The starting design is a 126-residue nanobody that lays its CDR3 loop along a strand of a fungal BolA-like protein, pairing backbone with backbone, while CDR2 meets a nearby helix.

Target sequence: MLARLRPRSLRFYSTPSPPSGLSNNERALYQKLAKRFSPTALNVQDVSGGCGDFYAIVIASDEFKGLSKIKQHKLVNSALAEEIKSMHGLQLQTMLPGGK

Starting nanobody: EVQLLESGGGEVQPGGSLRLSCAASGFTFSDYTMSWYRQAPGKQREWVSTINQYGTTYYAESVKGRFTISRDNAKNTLYLQMSSLRAEDTAVYYCAAGRDYWFFGIATLESFMDYWGQGTLVTVKP

Predicted starting complex, target first:
């Protein structure tokens, strides 16, 4: 009877801790996305050498379930609406937990 | 197979006009940021114009007011209407597509472009 319990199916609270070594801007983006989406995977990188002009973001979240890719991206862009004003561009990969 | 196929290049007099087209296939066109680049002989490739997934347009300063980028998602086609052409506009023009790339501003990063066309030559005779 108890063999159907799932004691190890939920290993984590909603997000991992931010990696050390993030710039102030990377950390702010990371923390905002972590709070908004409770992601199972999150990576934020300034690819402009610290200038804040270009970012690459990878985010996996259950919040994206049932949404088209463009709608998933629009959710993220909306959450970052203020930060986007200072960006020139963003490469954004969204996926479901488990890499879908 | 992904293809970007440019057309519409040719010779034109200074002050003339040309319309470039880029026919896209093999991917979901409406999900892509689309750009035009150009390369003059002996020079580095330079960004010309971008139209993002929302349809918002951006232009290099050297072409503002003379070039108009547009897209037709139903036809999977990107356009560049060029007017008031000058000798310095002579170049091979390339179509490029970047998935997951959201362009918001003044400069572009070529490494975000997944696919490139073969180019179409525009010659503005002196």
């Amino acid at each position: 009877m108890l063999a159907r319990l799932r004691p190890r199916s939920l290993r984590f609270y909603s997000t991992p801790s931010p990696p050390s070594g993030l710039s102030n801007n990377e950390r702010a983006l990371y923390q905002k996305l972590a709070k908004r989406f409770s992601p199972t995977a999150l990576n934020v990188q300034d690819v402009s050498g610290g200038c804040g002009d270009f970012y690459a973001i990878v985010i996996a979240s259950d919040e994206f379930k049932g949404l088209s890719k463009i709608k998933q991206h629009k959710l993220v862009n909306s959450a970052l609406a203020e930060e986007i004003k200072s960006m020139h561009g963003l490469q954004l990969q969204t996926m479901l937990p488990g890499g879908k | 197979e992904v293809q970007l196929l440019e057309s519409g290049g040719g010779e034109v007099q200074p002050g003339g006009s040309l319309r470039l087209s880029c026919a896209a296939s093999g991917f979901t066109f409406s999900d892509y940021t689309m750009s035009w680049y150009r390369q003059a002989p002996g020079k580095q490739r330079e960004w010309v114009s971008t139209i993002n997934q929302y349809g918002t347009t951006y232009y290099a300063e050297s072409v503002k007011g003379r070039f108009t980028i547009s897209r037709d998602n139903a036809k999977n086609t990107l356009y560049l209407q060029m007017s008031s052409l000058r000798a310095e506009d002579t170049a091979v023009y390339y179509c490029a597509a970047g998935r997951d790339y959201w362009f918001f501003g003044i400069a572009t990063l070529e490494s975000f472009m997944d696919y490139w066309g073969q180019g179409t030559l525009v010659t503005v005779k002196p």

Residues are numbered sequentially along each chain, not by an antibody scheme. Binder residues D100, W102, F104 and G105 make backbone hydrogen bonds to the target between H88 and L92. Every structure and every gain or loss in binding described here is computed, with no measurement to confirm it. Each variant is compared with the baseline, the best design so far.

## Positions 104, 105 and 109

Q: What follows from swapping F to D at position 104, G to E at 105 and L to I at 109 in CDR3?

A: Predicted binding is far weaker. In the baseline, F104 nestles against target I84 and M87 through L90, G105 bonds to target H88, and L109 leans on target F54. The variant cannot be placed reliably. Charge may suit this largely hydrophobic patch poorly, but no single swap can be blamed.

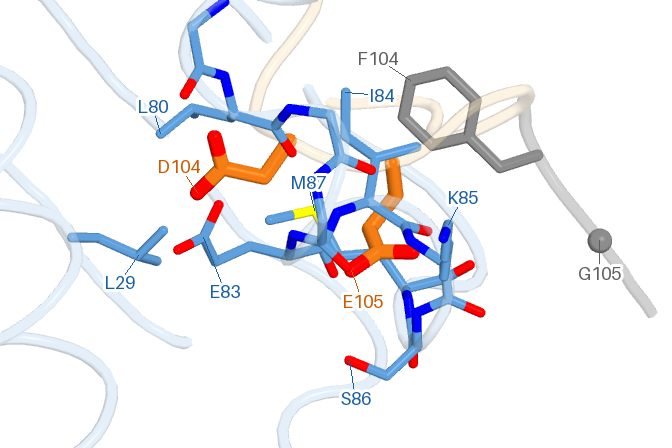
F to D at 104 and G to E at 105 are overlaid on the earlier pose near target I84 and M87, with old side chains gray, new ones orange and target residues blue. Dashes in these pictures mark polar contacts in a single prediction; the text goes by what most predictions agree on, which may be fewer bonds.

## Serine at 105

Q: What about G to S at position 105 alone?

A: The predicted effect is strongly negative. Glycine pairs with the backbone of target H88, whereas serine leaves no trustworthy pose. The loop may need a backbone shape that glycine adopts most easily.

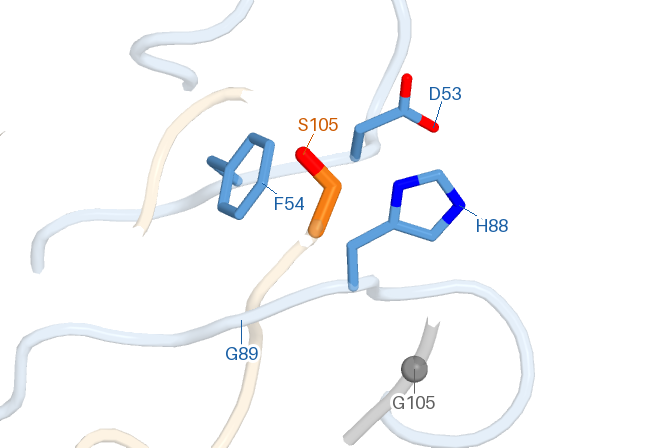
G to S at 105 is overlaid on the earlier pose beside target F54 and H88.

## Alanine at 105

Q: How does G to A at position 105 fare?

A: It is predicted to be very harmful, and the binding arrangement becomes uncertain. Even a methyl group is costly beside target H88, which suggests that serine's polarity is not the main problem.

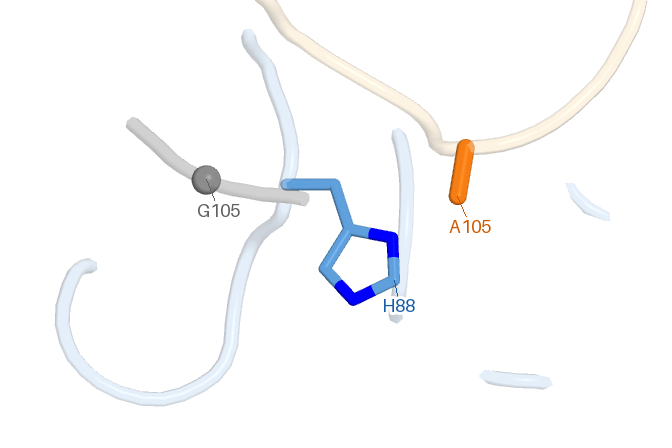
G to A at 105 appears on the earlier pose with target H88.

## Positions 102, 103 and 108

Q: What comes of W to H at position 102, F to D at 103 and T to M at 108?

A: These CDR3 swaps make predicted binding much weaker, with no dependable pose. Baseline W102 rests on target H73 and L92, while binder F103 and T108 only graze the target. Losing large aromatic side chains may matter, though the effects cannot be separated.

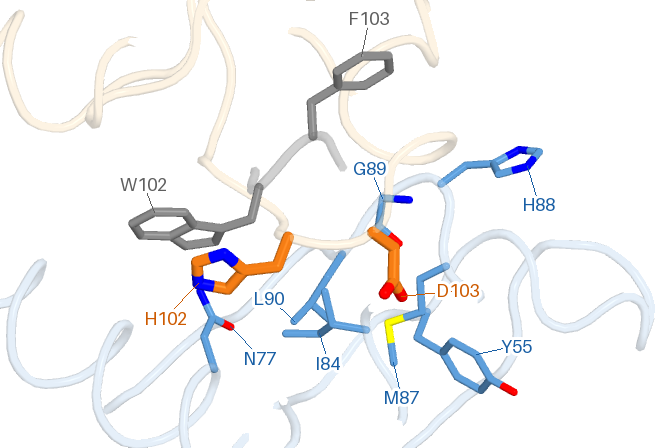
W to H at 102 and F to D at 103 are laid onto the earlier pose near target H88 through L90.

## Positions 100, 104 and 112

Q: How does CDR3 take D to L at position 100, F to M at 104 and F to Q at 112?

A: The combination is predicted to be very harmful. Beforehand, D100 meets target H73 and L92, F104 covers the patch around target I84, and F112 lies against target V47, F54, L90 and Q91. The new pose is too uncertain to show which contacts survive.

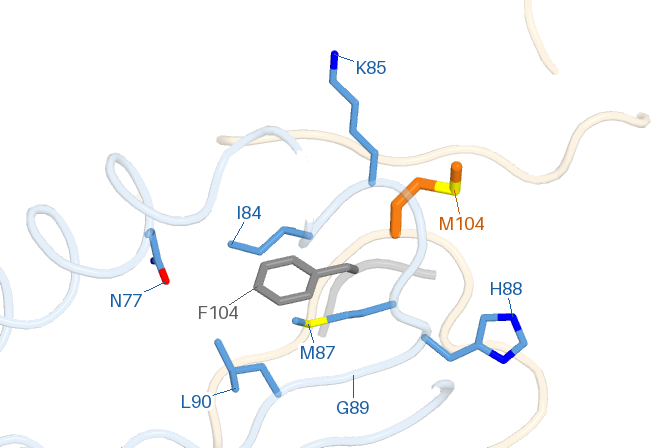
F to M at 104 is shown among target I84, M87 and L90.

## Phenylalanine at 107

Q: What does A to F at position 107 do in CDR3?

A: Its predicted effect is strongly negative. Alanine only brushes target F54 and H88, and phenylalanine yields no reliable placement. A light contact may not mean there is room for a ring.

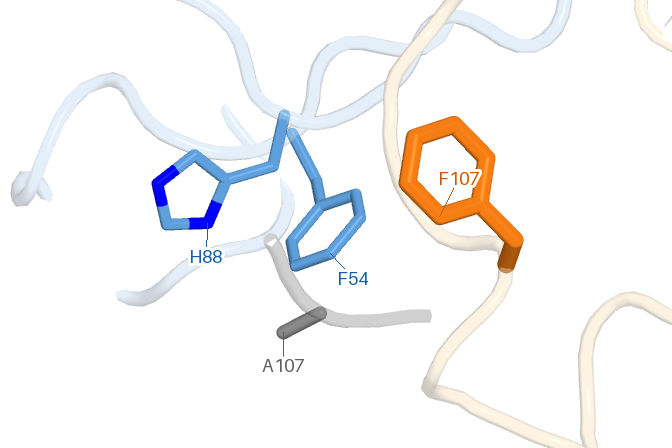
A to F at 107 is overlaid on the earlier pose by target F54 and H88.

## Aspartate at 54

Q: In CDR2, what is the effect of Y to D at position 54?

A: Predicted binding is stronger, and this variant becomes the baseline. Tyrosine merely rests against K74 on the target's helix, whereas aspartate forms a salt bridge with it, a likely source of the gain. Elsewhere, binder D100 gains a salt bridge to target K69 but stops packing against L92. Binder Q53 and Y101 also settle against target I70 and L90, respectively.

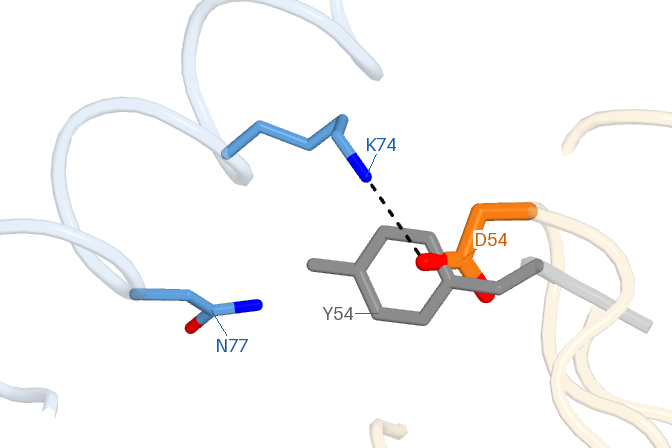
Y to D at 54 is shown with target K74 and N77.

## Asparagine at 100

Q: What happens with D to N at position 100?

A: The swap is predicted to be harmless but no improvement, so the baseline keeps D100. Asparagine loses the salt bridge to target K69 while retaining the contact with H73 and the backbone bond to L92. The charge here therefore seems dispensable.

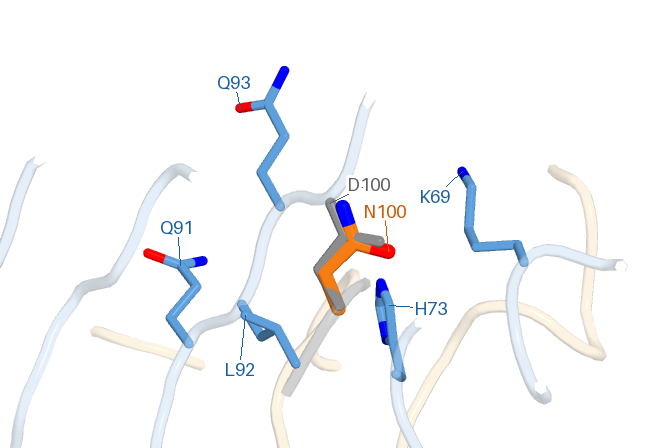
D to N at 100 is shown with target K69, H73 and L92.

## Glutamate at 54

Q: How does D to E at position 54 compare?

A: The predicted effect is negative. Glutamate keeps the salt bridge to target K74 and adds packing against it. Binder A107 gains contact with target H88, but binder Y101 loses target L90. Since the charge is unchanged, the longer side chain may be nudging the fit.

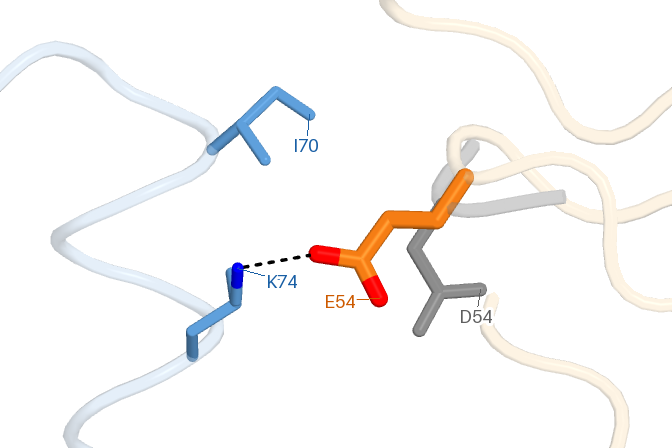
D to E at 54 appears beside target I70 and K74.

## Tryptophan at 104

Q: What results from F to W at position 104?

A: Predicted binding is weaker. Tryptophan occupies the same patch and keeps the backbone bond to target H88, but trades packing against H88 for contact with target N77. Phenylalanine's smaller ring appears to match the surface better.

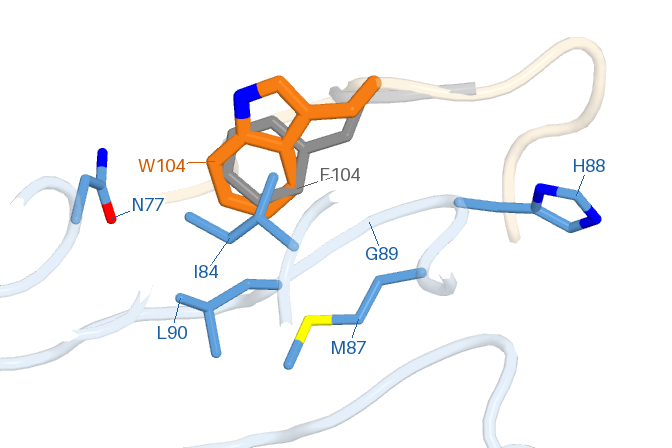
F to W at 104 is shown with target N77, I84 and H88.

## Leucine at 103

Q: And F to L at position 103?

A: This swap is predicted to be very harmful, leaving no credible pose. F103 hardly meets target H88 and G89, so its contacts do not explain the loss. Its ring might help support CDR3's shape.

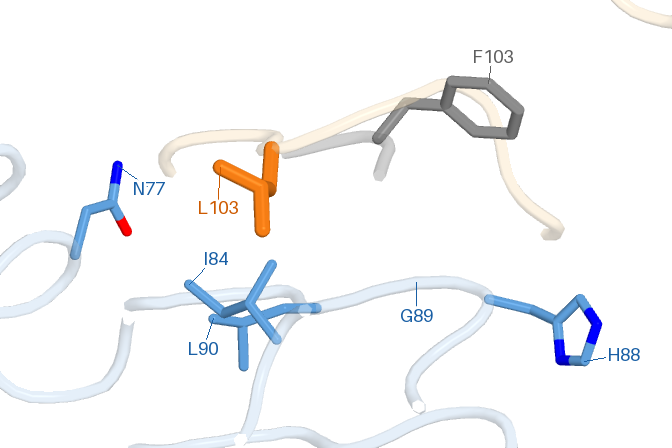
F to L at 103 appears near target H88, G89 and L90.

## Proline at 104

Q: How does the loop respond to F to P at position 104?

A: Predicted binding is far weaker, and the complex cannot be modelled with confidence. Proline removes the aromatic ring from the target's I84 and M87 patch. It also constrains the backbone and lacks an amide hydrogen, which may upset pairing with target H88.

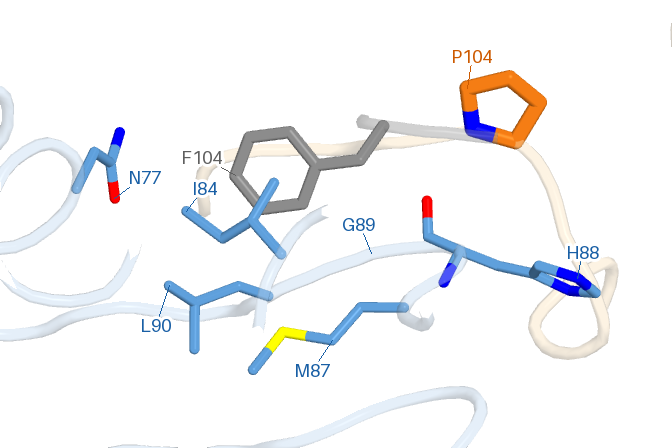
F to P at 104 is laid onto the earlier pose among target I84, M87 and H88.

## Glycine at 106

Q: What is the outcome of I to G at position 106 in CDR3?

A: The predicted effect is positive, and the swap joins D54 in the baseline. Both residues only skim target H88. Elsewhere, binder D31 reaches target K69 and binder G105 gains a backbone hydrogen bond to H88, while binder Y101 loses contact with target L90. The benefit looks indirect, perhaps from letting the loop settle differently.

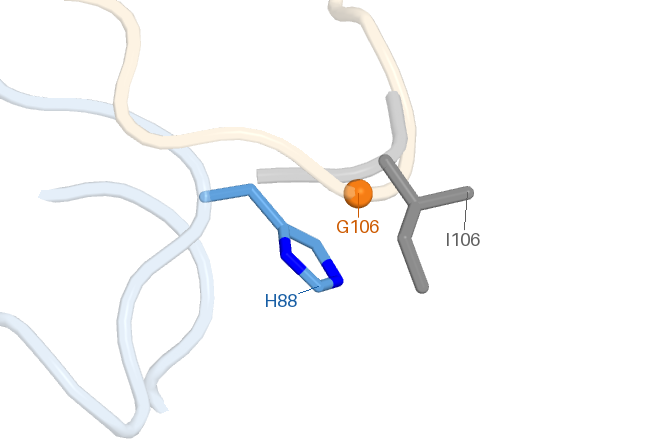
I to G at 106 is shown beside target H88.

## Positions 53, 99 and 112

Q: What about Q to M at position 53 in CDR2, with R to Y at 99 and F to V at 112 in CDR3?

A: Together they are predicted to be helpful, and all three enter the baseline. Y99 keeps arginine's backbone hydrogen bond to target Q91 and adds a hydrogen bond to K69. M53 grazes target I70, as glutamine does, and also H73. V112 gives up phenylalanine's packing against target V47, F54 and Q91, while binder Y101 regains target L90. No swap can take the credit alone.

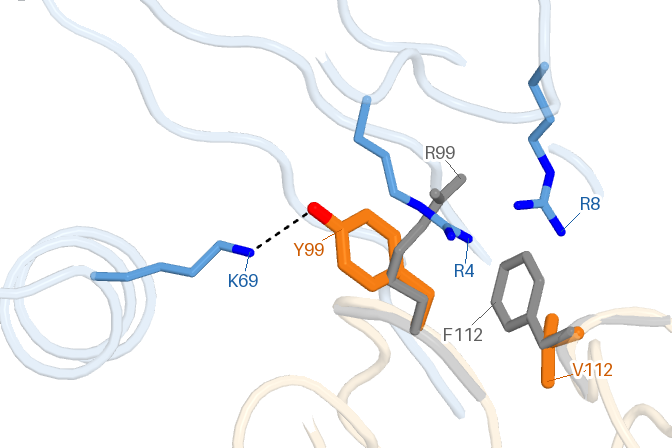
F to V at 112 and R to Y at 99 are shown with target R4, R8 and K69, with the old binder laid onto the new pose.

## Valine at 102

Q: Where does W to V at position 102 lead?

A: To much weaker predicted binding, with no reliable pose. Tryptophan lies against I70 and H73 on the target's helix, hydrogen-bonds to H73 and pairs with the backbone of target L90. Valine probably lacks both the reach and the side-chain hydrogen bonding to link helix and strand.

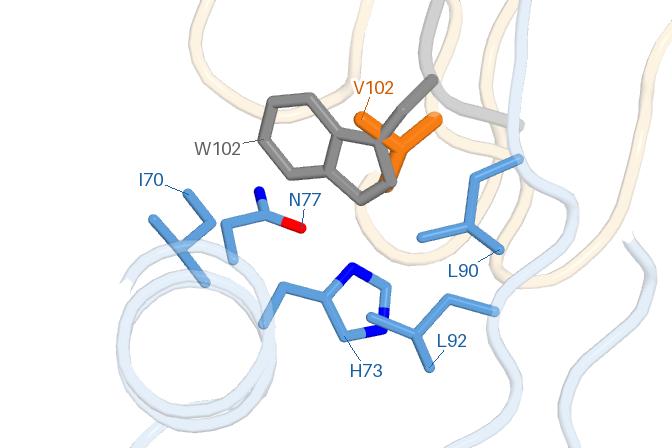
W to V at 102 is shown with target I70, H73 and L90.

## Positions 31, 53 and 114

Q: What follows from D to E at position 31, M to F at 53 and D to I at 114, one in each CDR?

A: The predicted effect is strongly negative. In the baseline, D31 forms a salt bridge with target K69, M53 lightly touches the target's helix, and D114 has no lasting target contact. The variant's pose is uncertain, leaving the cause unresolved.

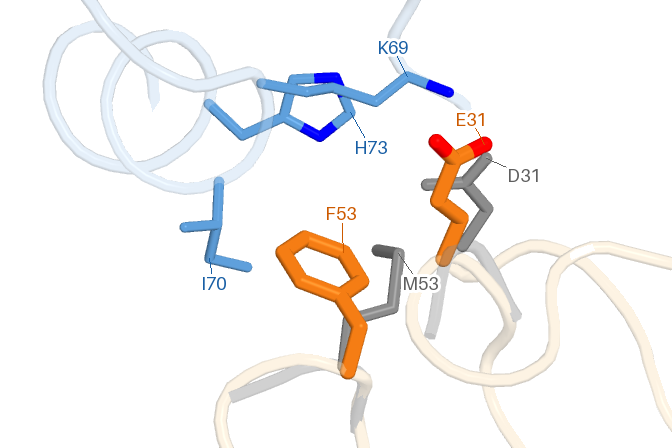
D to E at 31 and M to F at 53 are overlaid on the earlier pose near target K69, I70 and H73.

## Methionine at 105

Q: How does G to M at position 105 fare on this baseline?

A: It is predicted to be harmful. Methionine still bonds to the backbone of target H88 and adds packing from K85 through H88, but binder A107 loses its H88 contact. As with serine and alanine on the starting design, glycine's backbone freedom may be worth more than a side chain.

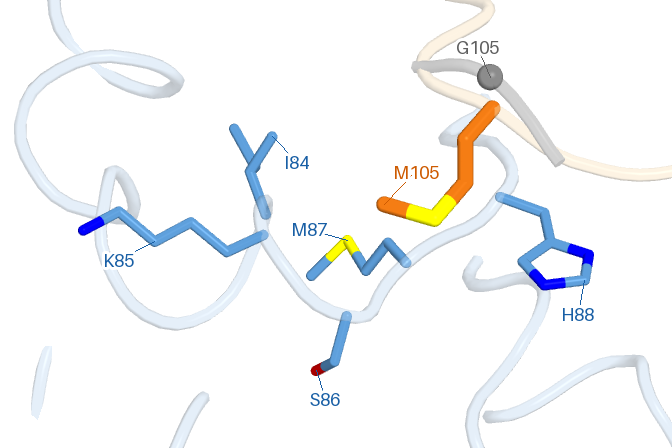
G to M at 105 appears alongside target I84 through H88.

## Glycine at 114

Q: What does D to G at position 114 do on its own?

A: Predicted binding is far weaker. Neither residue holds a steady contact with the target, so direct contacts offer no explanation. The pose shifts, however, suggesting that D114 helps organize CDR3 from its base.

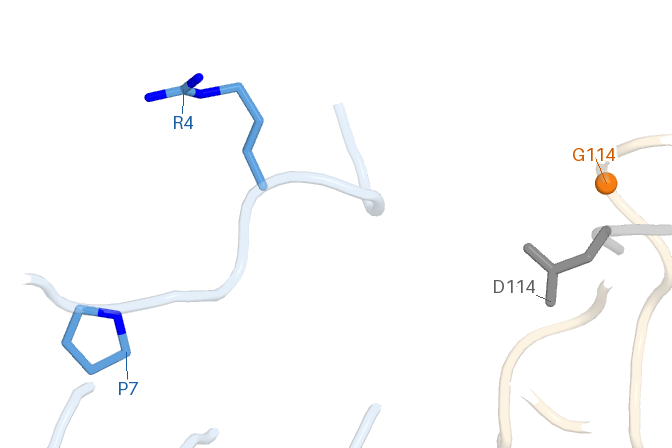
D to G at 114 is shown with target R4 and P7.

## Tyrosine at 102

Q: What happens with W to Y at position 102?

A: The predicted effect is negative. Tyrosine preserves the interactions with target H73 and L90 but loses I70. Binder D54 also parts from target K74, and binder D100 no longer rests on H73. Tryptophan's broader ring may help seat the binder along the helix.

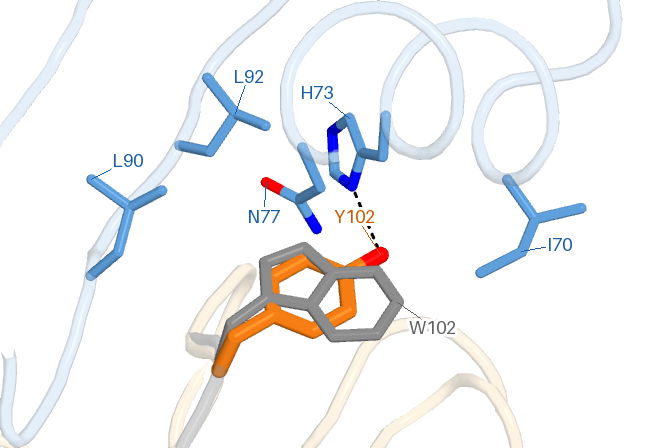
W to Y at 102 appears with target I70, H73 and L90.

## The resulting design

The best design carries Q to M at position 53, Y to D at 54, R to Y at 99, I to G at 106 and F to V at 112. Its predicted binding is far stronger than the starting design's, and its interface is modelled with confidence.

Final nanobody: EVQLLESGGGEVQPGGSLRLSCAASGFTFSDYTMSWYRQAPGKQREWVSTINMDGTTYYAESVKGRFTISRDNAKNTLYLQMSSLRAEDTAVYYCAAGYDYWFFGGATLESVMDYWGQGTLVTVKP

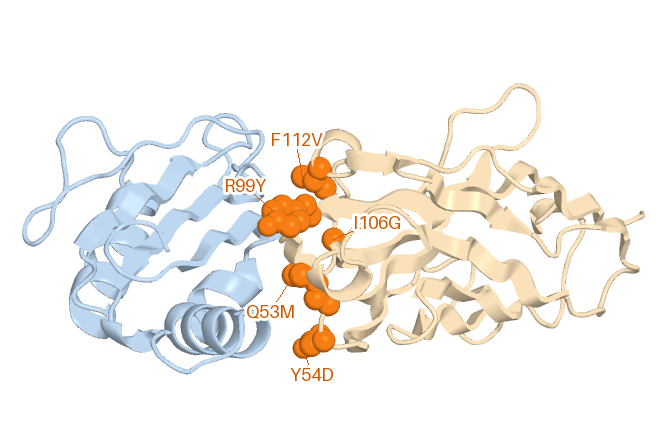
The whole final complex shows the target in pale blue and the binder in pale orange, with side chains that differ from the start as orange spheres.

The predictions favor a CDR3 that pairs with the target's backbone from H88 to L92. Tryptophan suits binder position 102, against target I70 and H73, and phenylalanine suits 104, against the patch around target I84 and M87. Even the other aromatic residues tried at these positions fall short. Glycine is preferred at 105 and 106, and alanine over a bulky ring at 107.

Along the target's helix, the predictions favor a short acidic side chain at binder position 54, facing target K74. Binder D31, Y99 and D100 offer polar partners to target K69, although the charge at 100 appears optional.

They argue against adding a side chain at binder position 105, putting proline at 104, or treating F103 and D114 as free to change because they make little or no contact with the target.